# Editing a minibinder against FMN reductase

The surface that this binder covered on FMN reductase, from an unclassified Mesorhizobium, was a largely hydrophobic stretch between a helix and neighbouring strands, bordered by loops and several arginines. The 81-residue minibinder laid its first helix along that stretch and set its second against the beginning of the target helix.

Target sequence: MSVLGISGGVSTPSRTTAMVNALVKAVAFRVPADTGLIEITEAAPSLFAGLSRGALGGSGEAIIQRVEKADLLVVGTPVYRASYTGALKHLFDLVDCRALTGKTVLLAATGGSPGIQIEARSRWAGQVFGVQPKPWGIGATSRSFFRPSQCYKL

Starting binder sequence: MTPEEIVAAVIAEVFRPGVDESELEEIPLSELPDDYALIYAPDPDEPDLESIAYQLTDGRYYLLTVDRETGEIKEALLIPR

Folding the sequences together gives this model.
């Protein structure tokens, strides 16, 4: 089973990346897994080499294919209001949305209050994956998972 | 296990697990692996929250986020070594 971490963290060192890696390790304790990590700050030059998938070149295409082929995505984003959306959104705009349909995504947020983290995850899941995340646990605020059920062309 | 079952199990174990206090030894945050220490580094946007770390006898880490003024536990994580 392939498990791909995707970190939207912009800092070095990154709290978001550390959390994504911890969650990927938690999955790998339970099942034999091929694990990987995409840090959006390292991927951005390849992802912004062009504005369409066909314009990216080999390194950008390889990043997109890793996301499409993964069995499980572990996606983390900082909860800072201005910054989570650029390169992460661009990555998911380039992914074939049919490859996301039915894919399991563990979505996590770092920073901010529990209420802000819930709001950021819900907004992000709706905007990027076209779903409302299922809440996990009463009183649990920091993590959720979902499966995209729709393909958004825009 | 399906990916969804795995995620549900990770959430149930990693977040808000039941942990026997007799198995816990409090450790300084500086003794955490670097990536775990980053998860619980002080957040300047949340100055009222404090992190407390424990290690279990099996080597796993139990991490708490508490409100400094009320003592309320805001989050508890049990994570692999």
């Amino acid at each position: 089973m392939s498990v791909l971490g995707i970190s939207g963290g912009v800092s070095t060192p990154s709290r978001t990346t550390a959390m994504v890696n911890a969650l990927v390790k938690a999955v790998a304790f339970r099942v034999p897994a091929d694990t990987g990590l995409i840090e959006i700050t390292e991927a951005a030059p390849s992802l912004f080499a062009g504005l369409s998938r066909g314009a990216l070149g080999g390194s950008g295409e390889a990043i997109i294919q890793r996301v499409e082929k993964a069995d499980l995505l572990v996606v983390g984003t900082p909860v800072y209001r201005a910054s989570y959306t650029g390169a992460l959104k661009h990555l998911f705009d380039l992914v074939d949305c049919r490859a996301l349909t039915g894919k399991t995504v563990l979505l996590a947020a770092t920073g901010g209050s529990p209420g802000i983290q819930i709001e950021a995850r819900s907004r992000w899941a709706g905007q990027v994956f076209g779903v409302q995340p299922k809440p996990w646990g009463i009183g649990a605020t920091s993590r959720s998972f979902f499966r995209p059920s729709q393909c958004y062309k825009l | 296990m399906t990916p969804e079952e795995i995620v549900a199990a990770v959430i149930a174990e990693v977040f808000r697990p039941g942990v026997d206090e007799s198995e816990l030894e409090e450790i300084p945050l500086s003794e955490l692996p670097d990536d775990y220490a980053l998860i619980y580094a002080p957040d300047p946007d949340e100055p009222d929250l404090e992190s407390i770390a424990y290690q279990l006898t099996d080597g796993r880490y139990y991490l708490l986020t508490v409100d400094r003024e009320t003592g309320e536990i805001k989050e508890a994580l049990l994570i692999p070594r």

All structures and effects on binding were computed, not measured. Each design was made from the best one so far, called the parent, and compared with it.

## The second helix and the end of the first

The binder with R16A was predicted to be a hit comparable to the parent, and the edit was not kept. Neither arginine nor alanine at this loop position held a lasting contact with the target, which suggested that the long, charged side chain had contributed little.

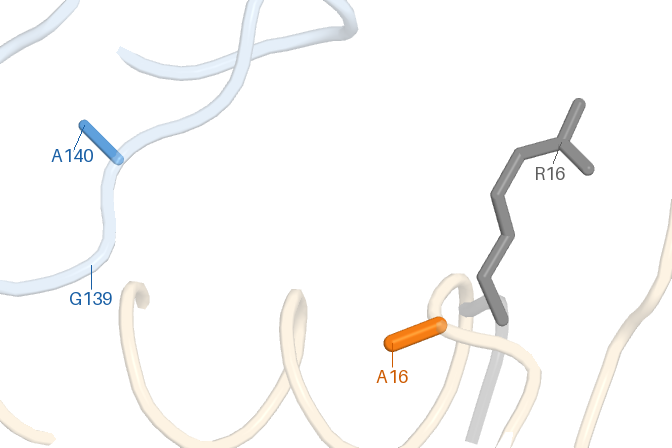
R16A is shown with the old side chain in gray, the new one in orange, and target G139 and A140 in blue. Each close-up shows one of several predicted models, with close polar atoms joined by dashes; the discussion ignores those that don't recur across predictions.

I39Y gave a binder expected to be looser than the parent. Isoleucine in the second helix had rested against target A18 and M19, whereas the tyrosine design could not be placed reliably on the target. The ring may have been too bulky for a site so close to the target helix.

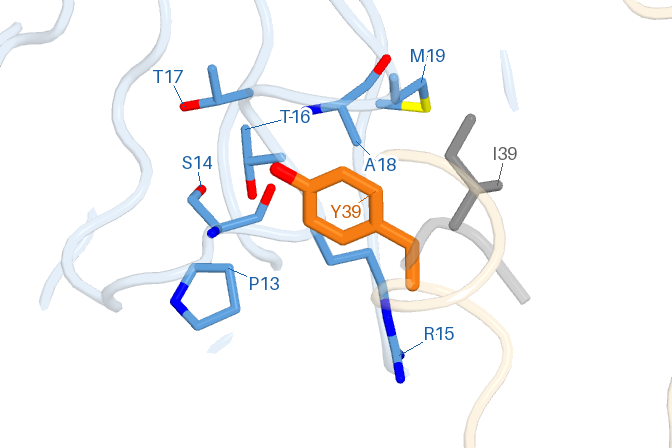
I39Y is overlaid on the parent's pose, beside target P13 through M19.

The F15Y variant was modelled to bind about as strongly as the parent, which stayed in place. Phenylalanine at the end of the first helix had touched target L23 and R143. The variant's position was uncertain, so its contacts could not explain why the added hydroxyl made so little difference.

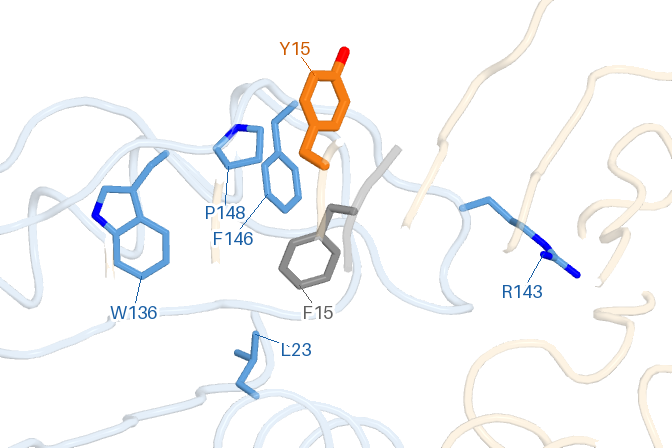
F15Y is shown with target L23, W136, R143, F146 and P148.

## The target's strands and the edges of the site

V7A/I79L produced a far stronger predicted hit and became the parent. Valine in the first helix had lain against target L72, T104, L106 and F145, and alanine kept only F145. Further along, binder V10 gained target L106 and binder V14 gained target L23, as though the smaller side chain let the helix settle better.

In the fourth strand, binder L79 just grazed target A22, where isoleucine had made no lasting contact, and binder P80 lost target F29. This design alone could not divide the credit between its edits.

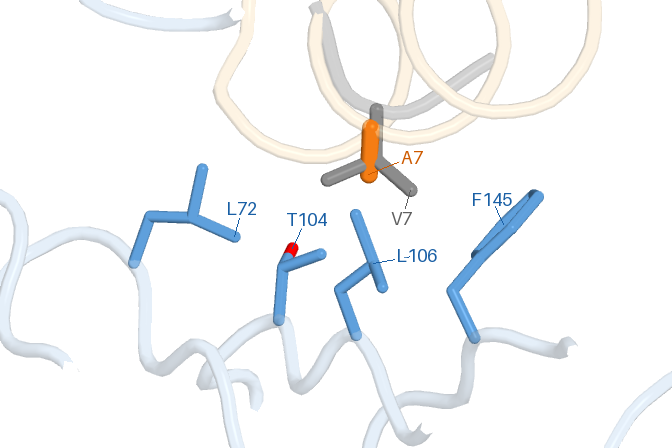
V7A is shown with target L72, T104, L106 and F145.

With E4Y/I39Y/D43Y, the binder was predicted to be far looser than the parent. Binder E4 had formed salt bridges with target K134 and R147, and binder D43 with target R15. The uncharged tyrosines offered packing in their place, Y4 against target T104 and C151, and Y43 against target P13, S14 and R15. Binder Y39 lost the isoleucine's hold on target A18 and M19, and the whole binder shifted. Lost charge pairing may have mattered, but I39Y had already been unfavorable alone.

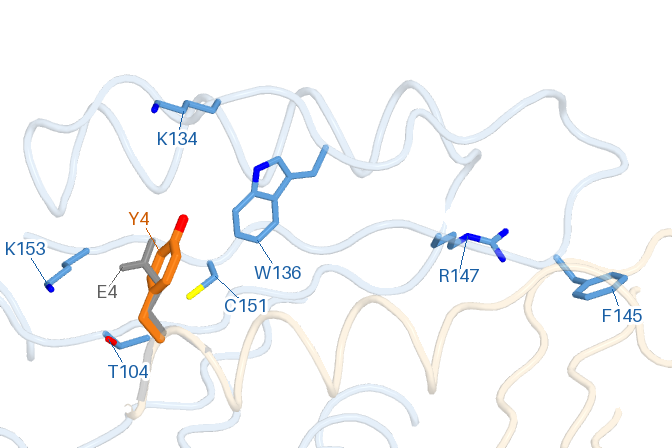
E4Y is shown among target residues including T104, K134, R147 and C151.

The A8S/P80Q variant was computed to bind more strongly than the parent, and both edits were carried forward. Serine in the first helix lay against target F145, as alanine had. Near the binder's C-terminus, proline had touched target K25 and A26, while the longer, more flexible glutamine reached K25 and F29. Binder I11 also gained target R143, although binder D43 lost its salt bridge. Glutamine's reach was a plausible benefit, but neither edit was tested alone.

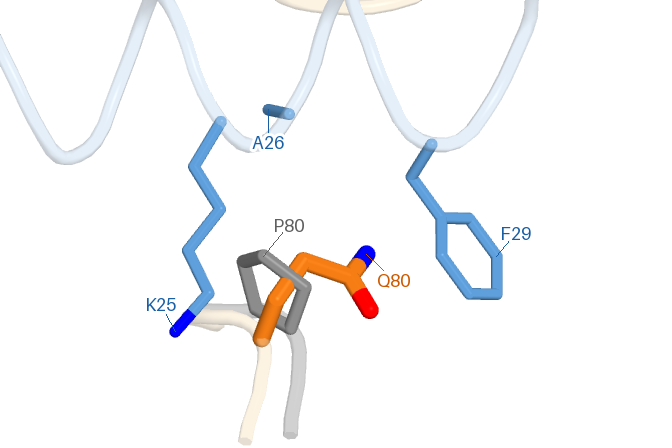
P80Q is shown with target K25, A26 and F29.

## The hydrophobic faces of the helices

The binder with I6R/E75V was a weaker predicted hit than the parent. Binder I6 had nestled among target M1, V27 and V31, but arginine only brushed V31. The binder shifted, bringing its E4 near the like charge of target D71. Position 75 in the fourth strand made no lasting contact before or after, so placing a charge in a hydrophobic patch seemed the likelier cause.

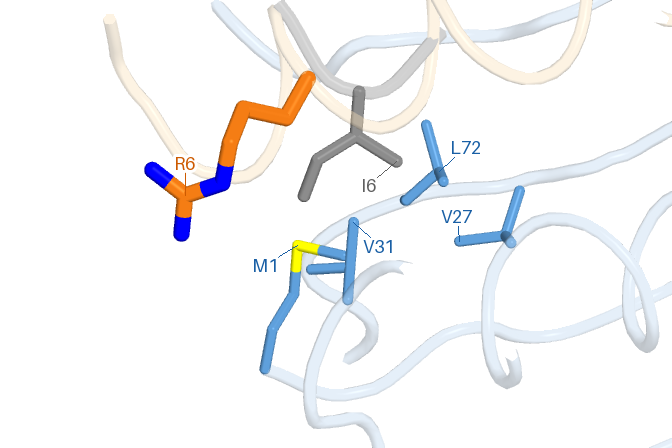
I6R is shown with target M1, V27, V31 and L72.

I39M was expected to loosen binding relative to the parent. Methionine still met target A18 and M19, and binder D43 even regained its salt bridge with target R15, so the contacts did not explain the decline. Taken with I39Y, the result suggested that this site preferred the compact, branched shape of isoleucine.

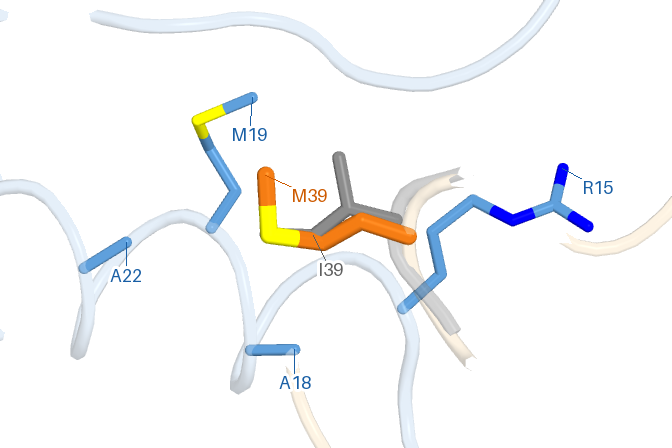
I39M is shown with target R15, A18, M19 and A22.

The E4I/V10I variant was modelled to bind less strongly than the parent. Glutamate had lain along target T104, F145 and R147 and paired with that arginine's charge, while binder I4 only skimmed T104. Binder I10 kept valine's contacts with target A26 and V27 and added R30 and L106, but binder V14 lost target L23. Either the missing salt bridge or extra bulk beneath the helix could have outweighed the added packing.

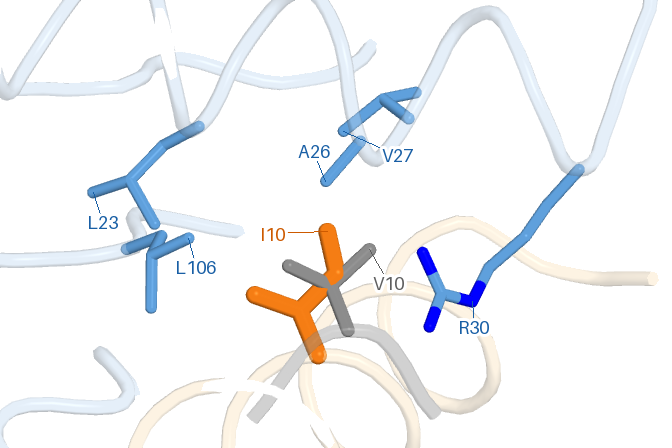
V10I is shown with target L23, A26, V27, R30 and L106.

V10Q made a far weaker predicted hit than the parent. Valine had sat against target A26 and V27, in the middle of the hydrophobic stretch, and no dependable arrangement emerged with glutamine. A longer, polar side chain was probably hard to bury there, since an amide gives up hydrogen bonds to water and needs replacements.

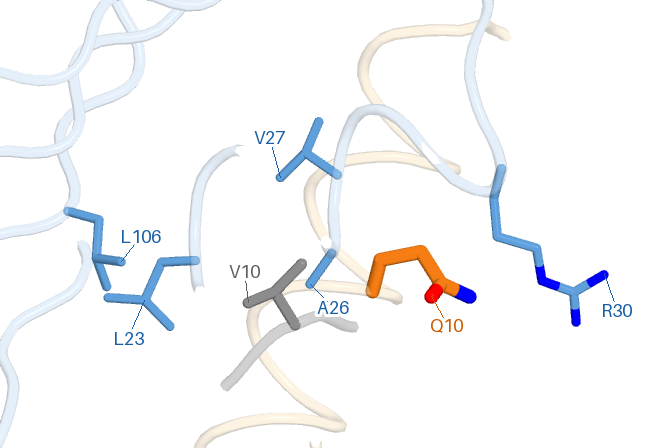
V10Q is shown with target L23, A26, V27, R30 and L106.

A7V, which restored the starting residue, was predicted to leave the binder looser than the parent. Valine traded alanine's contact with target F145 for L72, T104 and L106, while binder P3 lost target D71 and binder V14 lost target L23. This reversal isolated position 7 and supported a role for alanine in the earlier gain. The larger residue touched more of the target locally, apparently at the expense of the rest of the helix.

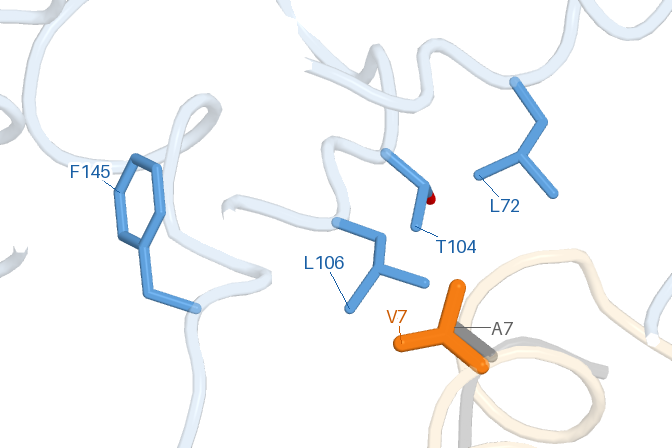
A7V is shown with target L72, T104, L106 and F145.

The binder with V10I/I11K was computed to be a far weaker hit than the parent. Binder I11 had covered target L106, R143, S144 and F145, whereas lysine scarcely reached F145, and binder S8 lost that ring. Binder I10 again added target R30. A positive charge near target R143 may have been unfavorable, although V10I could have shared the blame.

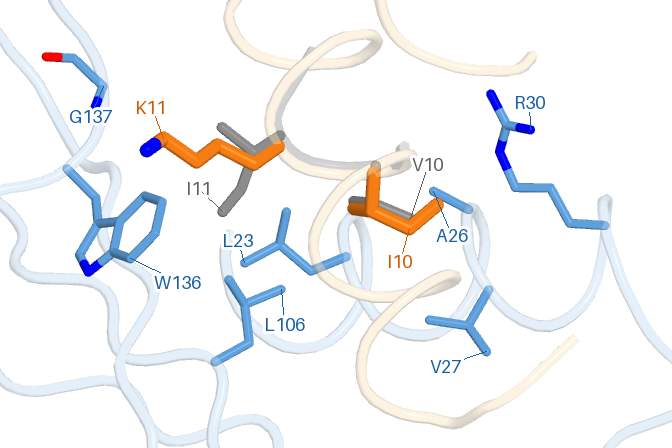
V10I/I11K is shown with target residues including A26, V27, R30, L106 and W136.

V14L/L38E was expected to make binding far looser than the parent's. Binder V14 had touched target L23, and binder L38 in the second helix had rested on target P13 and A18. The variant had no trustworthy placement from which to read new contacts. Crowding by leucine and a carboxylate against nonpolar neighbours were both possible reasons.

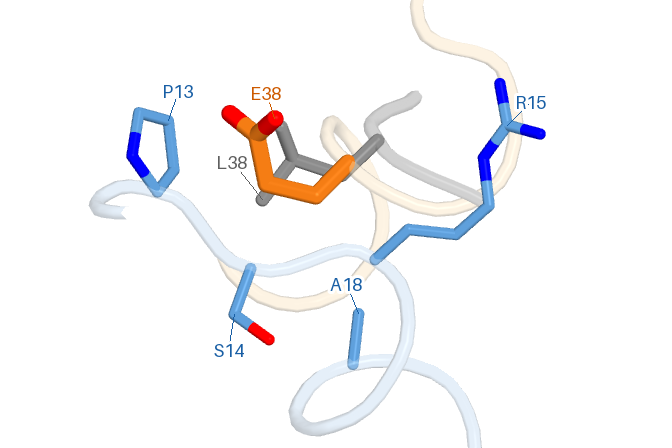
L38E is shown with target P13, S14, R15 and A18.

## The target's loops and the binder's fourth strand

The I11D variant was predicted to bind more strongly than the parent and replaced it. Aspartate gave up target L106 but stayed against R143 and F145, and it formed hydrogen bonds to the backbone and side chain of target S144. Binder F15 also gained contact with that serine. Position 11 thus appeared to lie at a polar margin, where a short acid could exchange some hydrophobic packing for hydrogen bonding. The nearby target arginine might also have suited aspartate better than lysine.

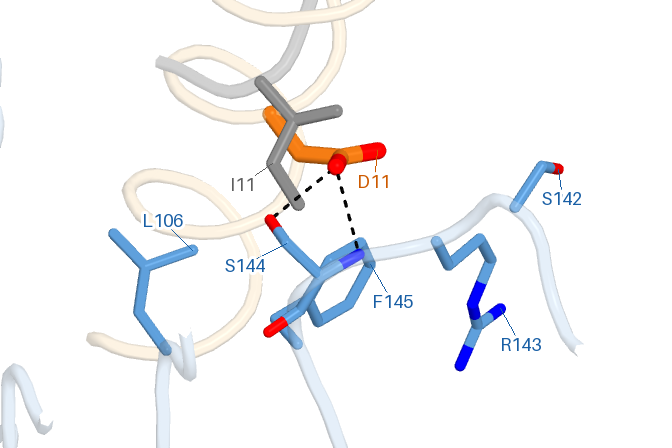
I11D is shown with target L106 and S142 through F145.

L38P/L77F/L79A gave a far weaker predicted hit than the parent. Proline kept leucine's contacts with target P13 and A18 and added S14, but lost a backbone hydrogen bond to target R15. In the fourth strand, binder F77 pressed on target M19 and A22, where leucine had only grazed M19, and binder A79 fell out of touch with A22. Binder I39 meanwhile lost target M19. Proline may have distorted the second helix, or phenylalanine may have competed with I39 for space.

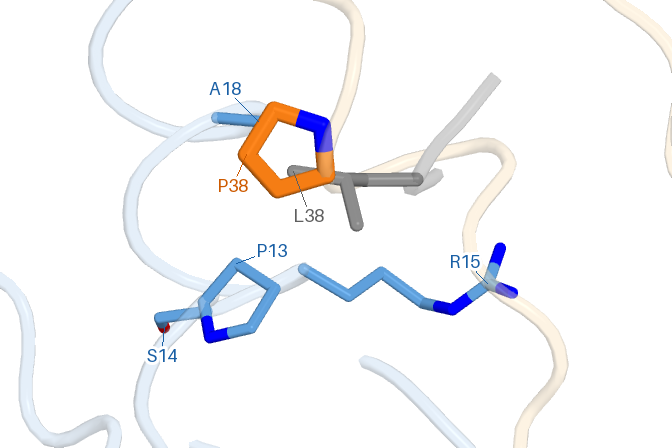
L38P is shown with target P13, S14, R15 and A18.

With D11I/Y40I/K74R, the binder was modelled as tighter than the parent, and all three edits were kept. Binder I11 gave up aspartate's hydrogen bonds and rested on target S144 and F145. Position 40 made no lasting target contact as either residue. In the fourth strand, lysine had only brushed target P114, while binder R74 hydrogen-bonded to the backbone of target G112 and lay against S113. Binder I39 also gained a backbone hydrogen bond to target R15.

Arginine's ability to donate hydrogen bonds to an exposed loop offered one explanation, though Y40I could have acted indirectly. The combined gain did not establish that isoleucine was better than aspartate at position 11.

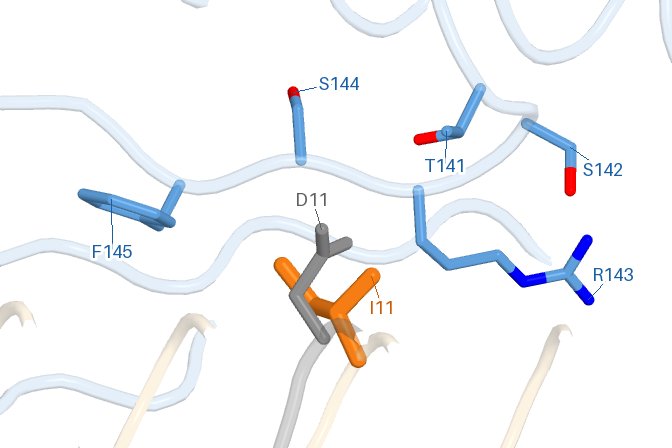
D11I is shown with target T141 through F145.

The D35E/E75I/L79A variant was predicted to bind far less strongly than the parent. In that parent, binder D35 touched target A18, binder E75 formed a salt bridge with target R143, and binder L79 rested on target A22. The variant could not be positioned with confidence. Removing the charge and shortening the leucine plausibly cost those interactions, but the longer acid at position 35 could not be ruled out.

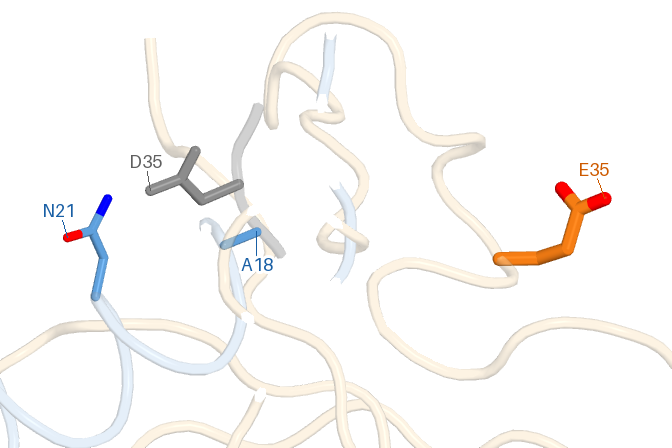
D35E is overlaid on the parent's pose, beside target A18 and N21.

## The whole interface

The best design was the one produced by D11I/Y40I/K74R, and its predicted binding was far better than that of the start, with a confidently modelled interface. Because position 11 had returned to isoleucine, it differed from the start by V7A/A8S/Y40I/K74R/I79L/P80Q.

Final binder sequence: MTPEEIASAVIAEVFRPGVDESELEEIPLSELPDDYALIIAPDPDEPDLESIAYQLTDGRYYLLTVDRETGEIREALLLQR

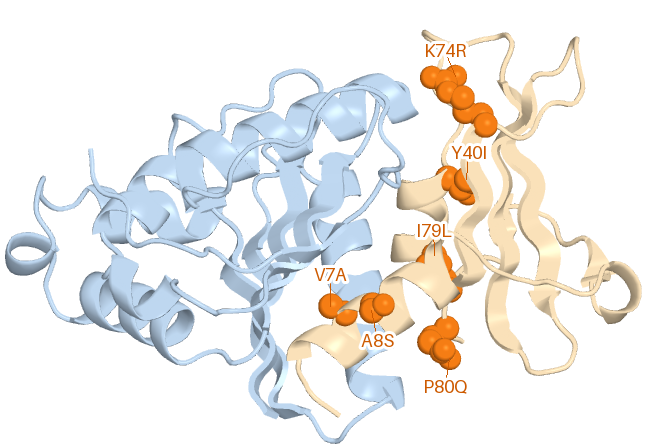
The final complex is shown with the target in pale blue, the binder in pale orange, and side chains that differ from the start as orange spheres.

The predictions favored a closely fitted hydrophobic face on the binder's first helix: a small alanine at position 7, with I6, V10, V14 and F15 along target L23 to V31. Position 15 tolerated tyrosine, and position 11 accepted either isoleucine or a hydrogen-bonding aspartate. On the second helix, the favored designs held branched, nonpolar L38 and I39 against target P13, A18 and M19.

Around that core, the best predicted binder paired its acids E4, E13 and E75 with target R147, R30 and R143, respectively. Its R74 reached the backbone of target G112, its L79 met target A22, and its Q80 lay against target K25 and F29, although none of these was tested alone.

The predictions argued most directly against valine at binder position 7, glutamine at 10, and tyrosine or methionine at 39. With less certainty, because the edits came in groups, they also discouraged positive charge at 6 or 11, glutamate or proline at 38, alanine at 79, and removal of the acids facing the target's arginines.